Interviewer: The target is a DUF4248 domain-containing protein from Bacteroidaceae: MINGQKEQAEQEFRLRTYKKNELAMMYFPDVSKAAASRNFRRWIRNCPPMMKELDAMGYDKNRQYLLKAEVAVIVKHLGEPF

The starting antibody Fv, with its heavy chain (HC) and light chain (LC) each numbered sequentially, is: VH: EVQLVESGGGLVQPGGSLRLSCAASGFTISSHFMSWVRQAPGKGLEWVSVIDIEGSTYYADSVKGRFTISRHNSKNTLYLQMNSLRAEDTAVYYCARQNFTRMVWGQGTTVTVSS VL: DIVMTQSPSFLSASVGDRVTITCRASQGIGNFLAWYQQKPGKAPKLLIYAASIVKSGVPSRFSGSGSGTEFTLTISSLQPEDFATYYCQQQPNKLLRTFGQGTKLEIK

A model of the two together, with the target as the first chain:
Amino acid sequence: MINGQKEQAEQEFRLRTYKKNELAMMYFPDVSKAAASRNFRRWIRNCPPMMKELDAMGYDKNRQYLLKAEVAVIVKHLGEPF
Amino acid sequence: EVQLVESGGGLVQPGGSLRLSCAASGFTISSHFMSWVRQAPGKGLEWVSVIDIEGSTYYADSVKGRFTISRHNSKNTLYLQMNSLRAEDTAVYYCARQNFTRMVWGQGTTVTVSS
Amino acid sequence: DIVMTQSPSFLSASVGDRVTITCRASQGIGNFLAWYQQKPGKAPKLLIYAASIVKSGVPSRFSGSGSGTEFTLTISSLQPEDFATYYCQQQPNKLLRTFGQGTKLEIK
């Protein structure tokens, strides 16, 4: 059977406010926090439709948190991290 | 335990129709991107269709206009309606939960399109 | 749709060999590429994502590189369990997750 059947009881992903580093680690769990953050920023920056939606809602690239609405846009474009 | 079980495959003549089902357990399908992926005998994997959490649907060019992905949330079941089937649609069809870096796969159901 | 083209389609190699498989995307996809391994009768297994991040539990002999349109999977010293079919898959910013046609790696 596929490995997913034997994964631990999966934590259900919740739409809420997250620290950027926290969400980055959820998307890129197999690298350091620093590497996860760099990859996460790269993936957001290199998805123009997602960046357009984020910019339209006042996304601030310098803010350390992502608002619930911003997380929803990210999940819409990338899928849930788990 | 997360599990996906496909059914509804079979033998059908060209031009015919089939509806595939995928019963999901251990998670709520409406909370995830759900997809169909197929593999023709001796061939590679081919992404077929996806439905997102908002219910929007997307299709590979090879099946657009002939196949329809849908879900029934209260039954926690994903469907693929396949119309105007062609010999090249012969494949094992996998249901999958499509997360960012993971896909959870079912065991597949076989569709054979032959005279 | 973005077309993913793998090279070679078929590769015969011996245990201990260094093996390189190439994937080309029809449009730039940044580092948004995954590599999967599939053995007969089994669902595909994720090896590498974001072009170069090796999934936990995958042996260190597997590595990935590339960006834009050209990507490479390398197995540094082939083991018996590595004989399988390998697929690249685009991951980026899209619900569409198209696969390459596959590279079948067989024992020489």
């Amino acid at each position: 059977m596929i490995n997913g059947q034997k994964e631990q009881a999966e934590q259900e992903f919740r739409l809420r406010t997250y620290k950027k580093n926290e969400l980055a680690m959820m998307y890129f769990p197999d690298v350091s926090k620093a590497a996860a953050s760099r990859n996460f920023r790269r993936w957001i920056r290199n998805c123009p439709p997602m960046m357009k939606e984020l910019d339209a809602m006042g996304y601030d690239k310098n803010r350390q948190y992502l608002l619930k609405a911003e997380v929803a846009v990210i999940v819409k474009h990338l899928g849930e991290p788990f | 335990e997360v599990q996906l079980v496909e059914s509804g495959g079979g033998l059908v003549q060209p031009g015919g129709s089939l509806r595939l089902s995928c019963a999901a357990s251990g998670f709520t399908i409406s909370s995830h991107f759900m997809s169909w992926v197929r593999q023709a005998p001796g061939k590679g994997l081919e992404w077929v269709s996806v439905i997102d959490i908002e219910g929007s649907t997307y299709y590979a060019d090879s099946v657009k206009g002939r196949f329809t992905i849908s879900r029934h949330n209260s039954k926690n079941t994903l469907y693929l309606q396949m119309n105007s089937l062609r010999a090249e649609d012969t494949a094992v069809y996998y249901c999958a939960r499509q997360n960012f870096t993971r896909m959870v796969w079912g065991q597949g159901t076989t569709v054979t399109v032959s005279s | 749709d973005i077309v993913m083209t793998q090279s070679p389609s078929f590769l015969s190699a011996s245990v201990g060999d260094r093996v390189t498989i190439t994937c080309r995307a029809s449009q730039g996809i940044g580092n948004f590429l995954a590599w999967y391994q599939q053995k007969p009768g089994k669902a595909p297994k994720l090896l590498i994502y974001a072009a170069s991040i090796v999934k936990s539990g995958v042996p260190s002999r597997f590595s990935g590189s590339g960006s834009g349109t050209e990507f490479t999977l390398t197995i540094s010293s082939l083991q018996p369990e590595d004989f399988a079919t390998y697929y690249c898959q685009q991951q980026p910013n899209k619900l569409l997750r198209t696969f390459g046609q596959g590279t079948k790696l067989e024992i020489k």

Designer: The structures are modeled, so every effect on binding is a prediction rather than a measurement.

Interviewer: I'm tempted to drop LC I53E from the panel. Would that mean missing a better binder?

Designer: No, drop it; predicted binding declines sharply. LC Ile53, in CDR-L2, rests against target Phe28, Asp30 and Val31. The glutamate version has no reliable modeled pose, so its contacts are unknown, but a negative charge probably suits neither the hydrophobic side chains nor the aspartate. The starting design remains the incumbent.

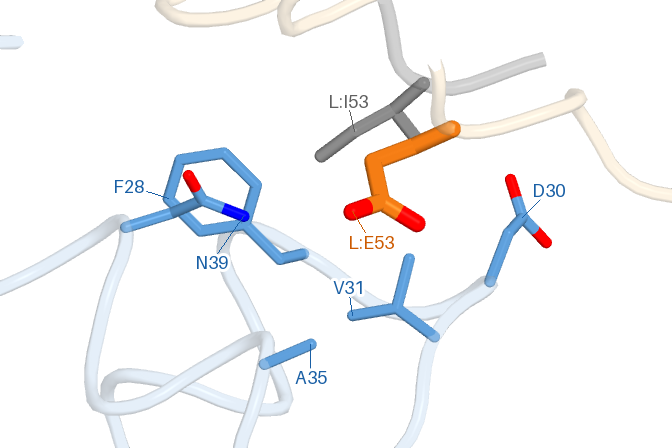
LC I53E, with the old side chain in gray, the new one in orange, and target Phe28, Asp30, Val31, Ala35 and Asn39 in blue. Each close-up shows one of several predicted models, with close polar atoms joined by dashes; the discussion ignores those that don't recur across predictions.

Interviewer: Would HC E54D be a step backward for this binder?

Designer: No, the prediction is more like standing still. HC Glu54, in CDR-H2, only grazes target Lys76, and the shorter aspartate makes no consistent contact. LC Ser67 also loses its hydrogen bond to target Arg42, apparently at little cost. The glutamate stays.

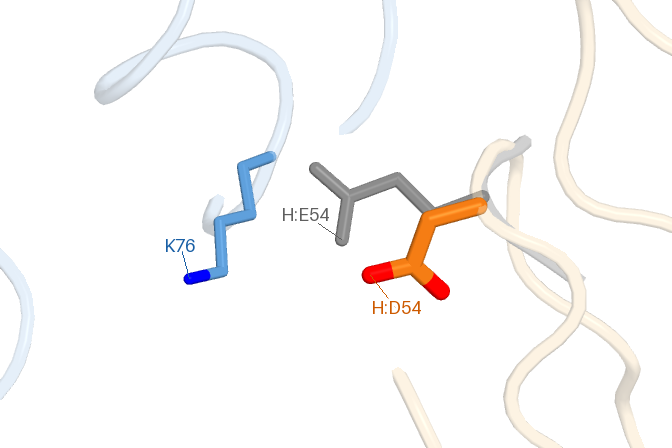
HC E54D, shown with target Lys76.

Interviewer: Is binding preserved, improved, or reduced following HC S31G?

Designer: Preserved, in the model. HC Ser31, in CDR-H1, just brushes target Glu80, and glycine does the same. The serine hydroxyl seems to contribute little, but removing it offers no advantage, so the incumbent stands.

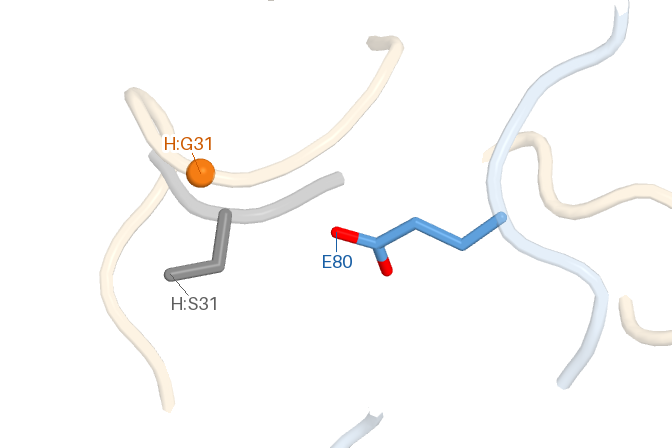
HC S31G, shown with target Glu80.

Interviewer: If I drop LC F32M, am I missing a better binder?

Designer: No, it is predicted to bind about the same as the incumbent. LC Phe32, in CDR-L1, lies against target Trp43 and Asn46, and the flexible, nonpolar methionine covers the same residues. LC Asn93 gains a hydrogen bond to the backbone of target Asn46, without evident benefit. The change isn't adopted in this round.

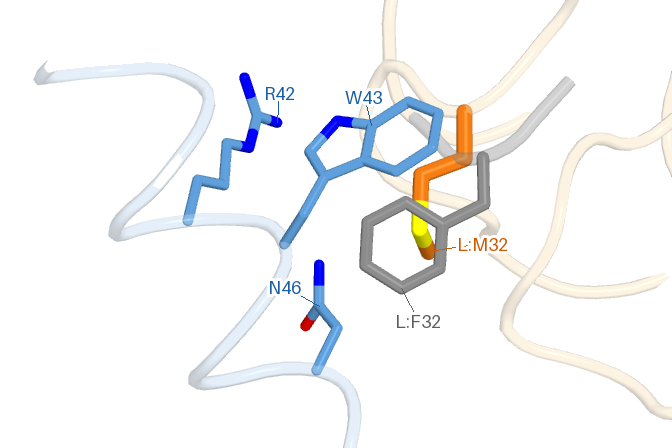
LC F32M, shown with target Arg42, Trp43 and Asn46.

Interviewer: Would LC S56R be a step backward?

Designer: No, computed binding stays level. LC Ser56, in CDR-L2, hydrogen-bonds to target Asp30 through its own backbone, and arginine keeps that bond. The new positive charge forms no salt bridge with the aspartate, which may be why it adds nothing. Serine stays.

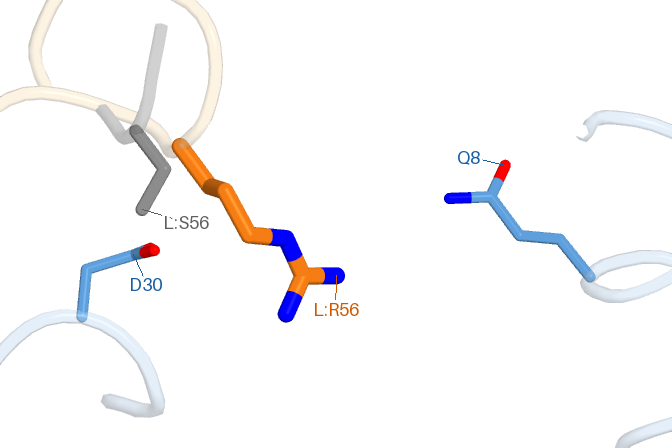
LC S56R, shown with target Gln8 and Asp30.

Interviewer: Is binding preserved, improved, or reduced following HC F100P?

Designer: Improved, by prediction. HC Phe100, in CDR-H3, sits against target Tyr27, Phe28, Trp43 and Leu78, with a backbone-to-backbone hydrogen bond to Glu80. Proline loses that bond, keeps target Tyr27 and Leu78, and fits along Gly79, Glu80 and Pro81.

Its neighbors take up some of the work: HC Asn99 now bonds to the backbone of target Glu80, and HC Thr101 meets target Phe28. The bond from LC Ser67 to target Arg42 disappears. The compact, rigid ring may hold the loop in a better-fitting shape. This becomes the incumbent.

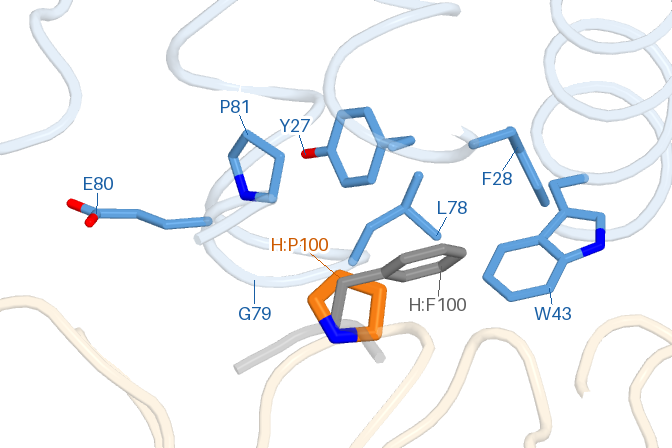
HC F100P, shown with target Tyr27, Phe28, Trp43 and Leu78 through Pro81.

Interviewer: I'm tempted to drop HC V104T. Would I miss a better binder?

Designer: No, drop it; modeled binding declines. Neither valine nor threonine at this CDR-H3 position holds a contact with the target. Elsewhere, HC His32 gains a hydrogen bond to the backbone of target Phe82, while HC Pro100 loses touch with target Pro81. Swapping a methyl for a hydroxyl may shift the loop, but no direct contact explains the result.

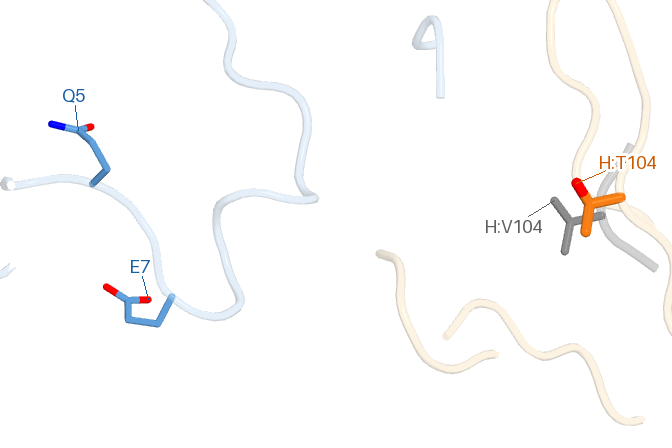
HC V104T, shown with target Gln5 and Glu7.

Interviewer: Would LC G30V be a step backward?

Designer: No, a predicted step forward. LC Gly30, in CDR-L1, hardly reaches target Arg42, whereas valine settles against both Arg42 and Asn46 on the target helix. Its branched side chain plausibly fills space that glycine leaves empty. HC Ile53 also picks up contact with target Lys76. The change joins HC F100P in the incumbent.

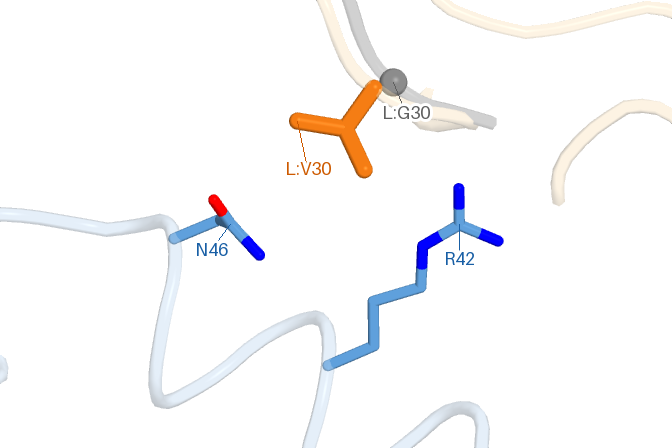
LC G30V, shown with target Arg42 and Asn46.

Interviewer: Is binding preserved, improved, or reduced following LC N31D?

Designer: Reduced, in the prediction. LC Asn31, in CDR-L1, hydrogen-bonds to target Asn39 and Trp43 and leans on Arg42. Aspartate keeps the bond to Trp43 and forms a salt bridge with Arg42, but loses Asn39. An amide can both donate and accept hydrogen bonds, while a carboxylate only accepts, and the new charge pair apparently doesn't make up the difference. Asparagine stays.

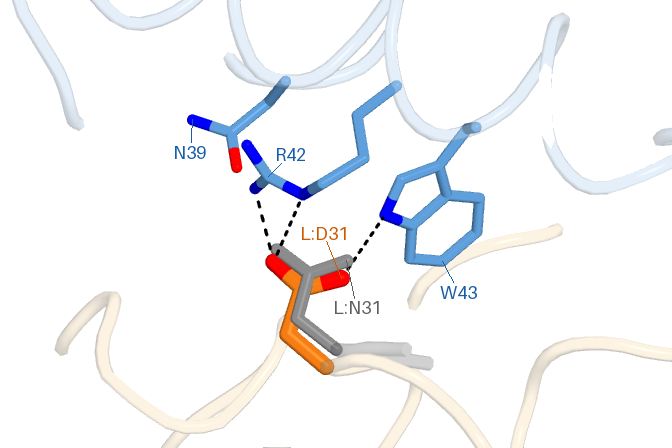
LC N31D, shown with target Asn39, Arg42 and Trp43.

Interviewer: HC S31G comes up again on this incumbent. Would dropping it mean missing a better binder?

Designer: No, expected binding is about the same. Serine and glycine each still make only glancing contact with target Glu80, so the adopted changes don't seem to give this position a larger role. Serine is retained.

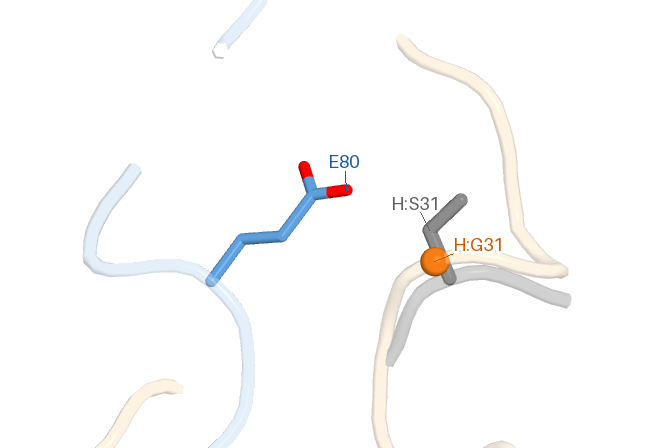
HC S31G, drawn with target Glu80.

Interviewer: Would LC S56D set the binder back?

Designer: No, it stands still in the model. Aspartate keeps the backbone hydrogen bond to target Asp30, though it brings a like charge close by. With serine, arginine and aspartate all faring alike, the backbone is probably what matters here. The incumbent is unchanged.

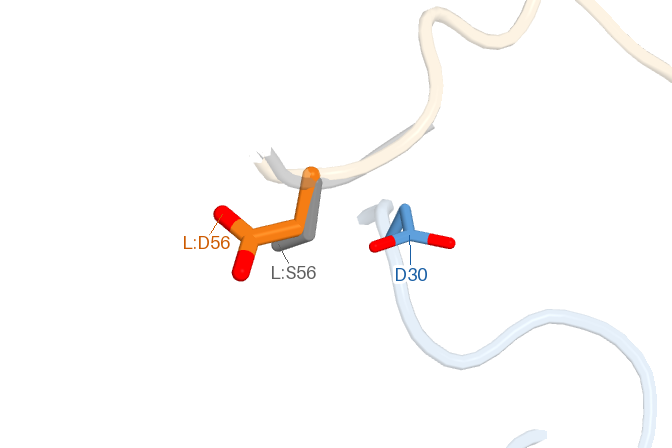
LC S56D, shown with target Asp30.

Interviewer: Does HC T101V preserve, improve, or reduce binding?

Designer: It reduces predicted binding. HC Thr101, in CDR-H3, nestles against target Phe28 and Trp43, as does the similarly shaped valine. However, neighboring HC Pro100 loses contact with target Gly79 and Glu80. I infer that the threonine hydroxyl helps position the loop, even beside aromatic residues that might seem to invite a nonpolar group. Threonine stays.

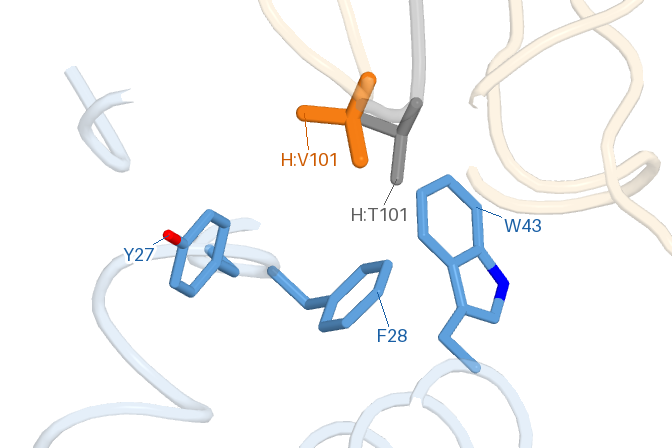
HC T101V, shown with target Tyr27, Phe28 and Trp43.

Interviewer: I'm tempted to leave out HC F33W. Would I lose a better binder?

Designer: No, computed binding is much the same. In this incumbent, HC Phe33 of CDR-H1 touches target His77, and the larger tryptophan reaches Leu78 as well. There seems to be room for a bigger ring but no reward for it, so phenylalanine remains.

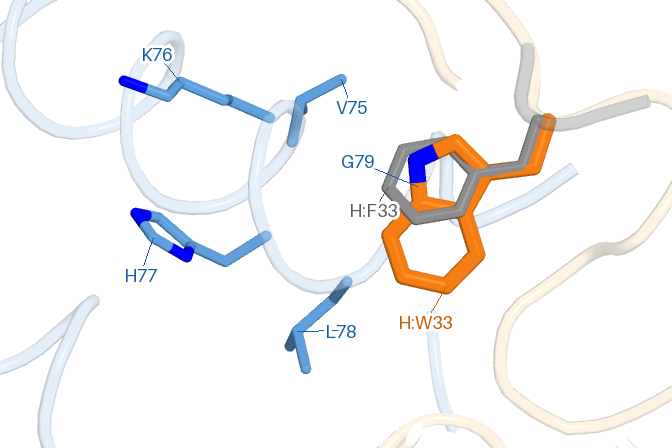
HC F33W, shown with target Val75, Lys76, His77, Leu78 and Gly79.

Interviewer: Would HC H32Y be a step backward?

Designer: Yes, predicted binding worsens. HC His32, in CDR-H1, lies against target Glu80. Tyrosine keeps that contact, reaches target Phe82 and hydrogen-bonds to its backbone. Meanwhile, HC Pro100 gains target Trp43 but loses Glu80. The bulkier ring may nudge CDR-H3 out of place, costing more than the added contacts return. Histidine stays.

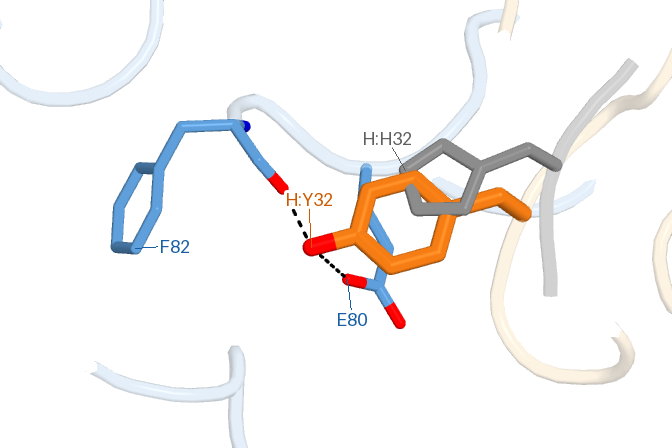
HC H32Y, shown with target Glu80 and Phe82.

Interviewer: Is binding preserved, improved, or reduced following LC F32L?

Designer: Greatly reduced, in the model. LC Phe32 contacts target Trp43 and Asn46, while leucine keeps only Trp43. HC Ile53 loses target Lys76, although HC Thr101 gains a hydrogen bond to the backbone of target Tyr27. Branched leucine may fit poorly against the flat tryptophan, but the contacts alone don't explain so large a decline. The change is rejected.

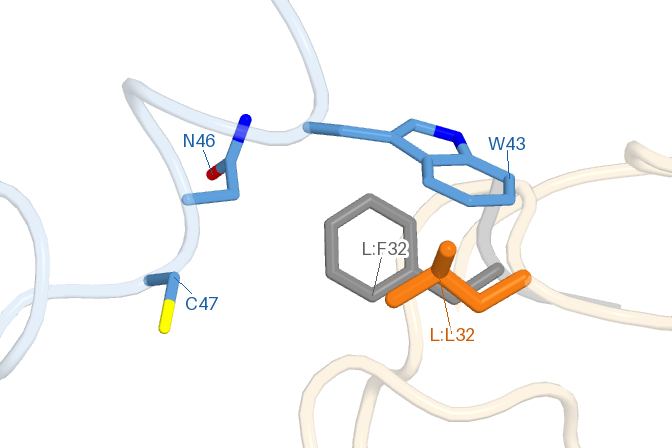
LC F32L, shown with target Trp43, Asn46 and Cys47.

Interviewer: LC F32M returns on the current incumbent. Would dropping it mean missing a better binder?

Designer: Yes, keep it; it is now predicted to bind better. Methionine holds target Trp43 and gives up Asn46, just as leucine does, so losing Asn46 can't by itself explain leucine's result. An unbranched chain may adapt better to the tryptophan, and HC Arg102 also gains a salt bridge with target Glu7.

Since this change is neutral in the starting design, its benefit appears to depend on HC F100P, LC G30V or both. It joins them in the incumbent.

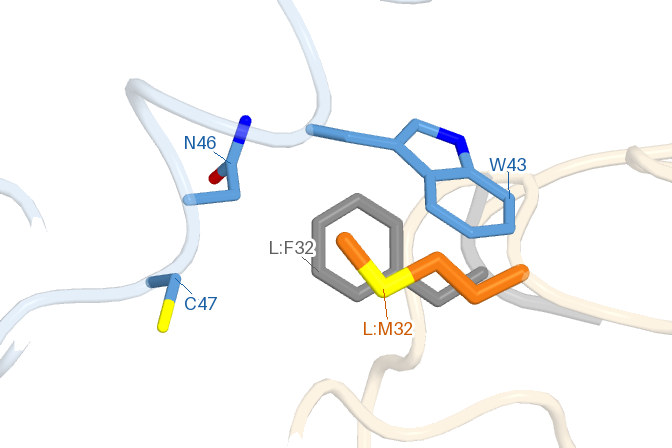
LC F32M, shown with target Trp43, Asn46 and Cys47.

Interviewer: Would HC I53V be a step backward?

Designer: No, more like standing still, by prediction. HC Ile53, in CDR-H2, now rests on target Val75, and the shorter valine has no lasting contact. That interaction seems dispensable, but nothing is gained, so isoleucine stays.

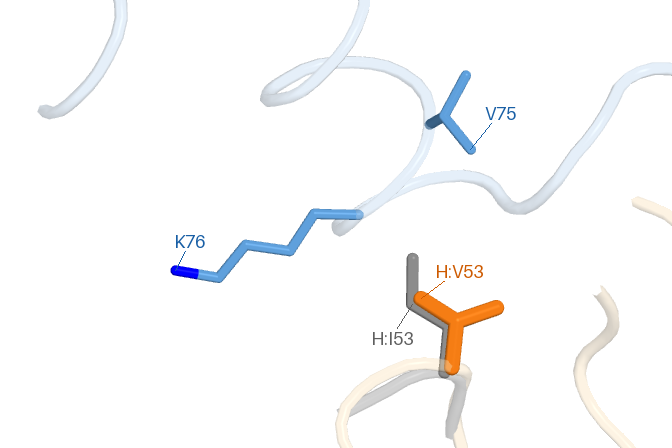
HC I53V, shown with target Val75 and Lys76.

Interviewer: On this incumbent, is binding preserved, improved, or reduced following HC S31G?

Designer: Preserved, according to the model. Either residue only skims target Glu80. The salt bridge between HC Arg102 and target Glu7 disappears without a clear penalty, which cautions against crediting it for the previous round's gain. The change isn't carried forward.

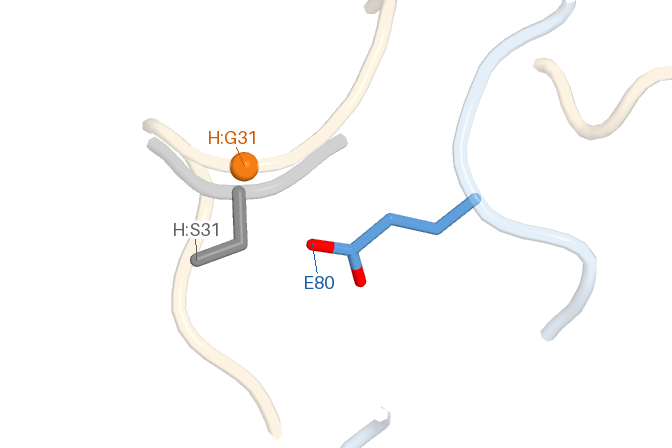
HC S31G, pictured with target Glu80.

Interviewer: Which design comes out best overall?

Designer: The one carrying HC F100P + LC G30V + LC F32M. It is predicted to bind far better than the start, with a confidently modeled interface. Its sequence is: VH: EVQLVESGGGLVQPGGSLRLSCAASGFTISSHFMSWVRQAPGKGLEWVSVIDIEGSTYYADSVKGRFTISRHNSKNTLYLQMNSLRAEDTAVYYCARQNPTRMVWGQGTTVTVSS VL: DIVMTQSPSFLSASVGDRVTITCRASQGIVNMLAWYQQKPGKAPKLLIYAASIVKSGVPSRFSGSGSGTEFTLTISSLQPEDFATYYCQQQPNKLLRTFGQGTKLEIK

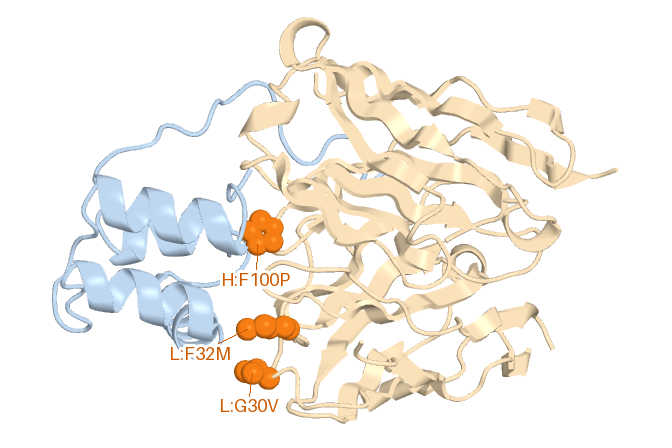
The whole final complex, with the target in pale blue, the binder in pale orange, and side chains that differ from the start as orange spheres.

Interviewer: What does this target want from a binder?

Designer: The predictions favor a close fit around target Trp43 and along the stretch from Leu78 to Phe82. In CDR-L1, that means a small hydrophobic side chain like LC Val30 against target Arg42 and Asn46, the amide of LC Asn31 bonding to target Asn39 and Trp43, and, alongside the other adopted changes, flexible LC Met32 on the tryptophan.

In CDR-H3, they favor compact HC Pro100 against target Tyr27 and Leu78 through Pro81. It is flanked by polar HC Asn99 and Thr101, which bond to the target backbone at Glu80 and Tyr27, respectively. Hydrophobic LC Ile53 covers target Phe28 and Val31, accompanied by LC Tyr49 on target Phe28 and Asp30, though no round tests that tyrosine.

The predictions argue against acidic replacements for LC Asn31 or Ile53, and against LC F32L. They also disfavor HC V104T, HC T101V and HC H32Y, each of which costs HC Pro100 some contact with the target's tail. HC positions 31, 33, 53 and 54 and LC position 56 tolerate the changes tried without benefiting. An added salt bridge or hydrogen bond is no guarantee of better predicted binding, so check what the neighboring residues lose in exchange.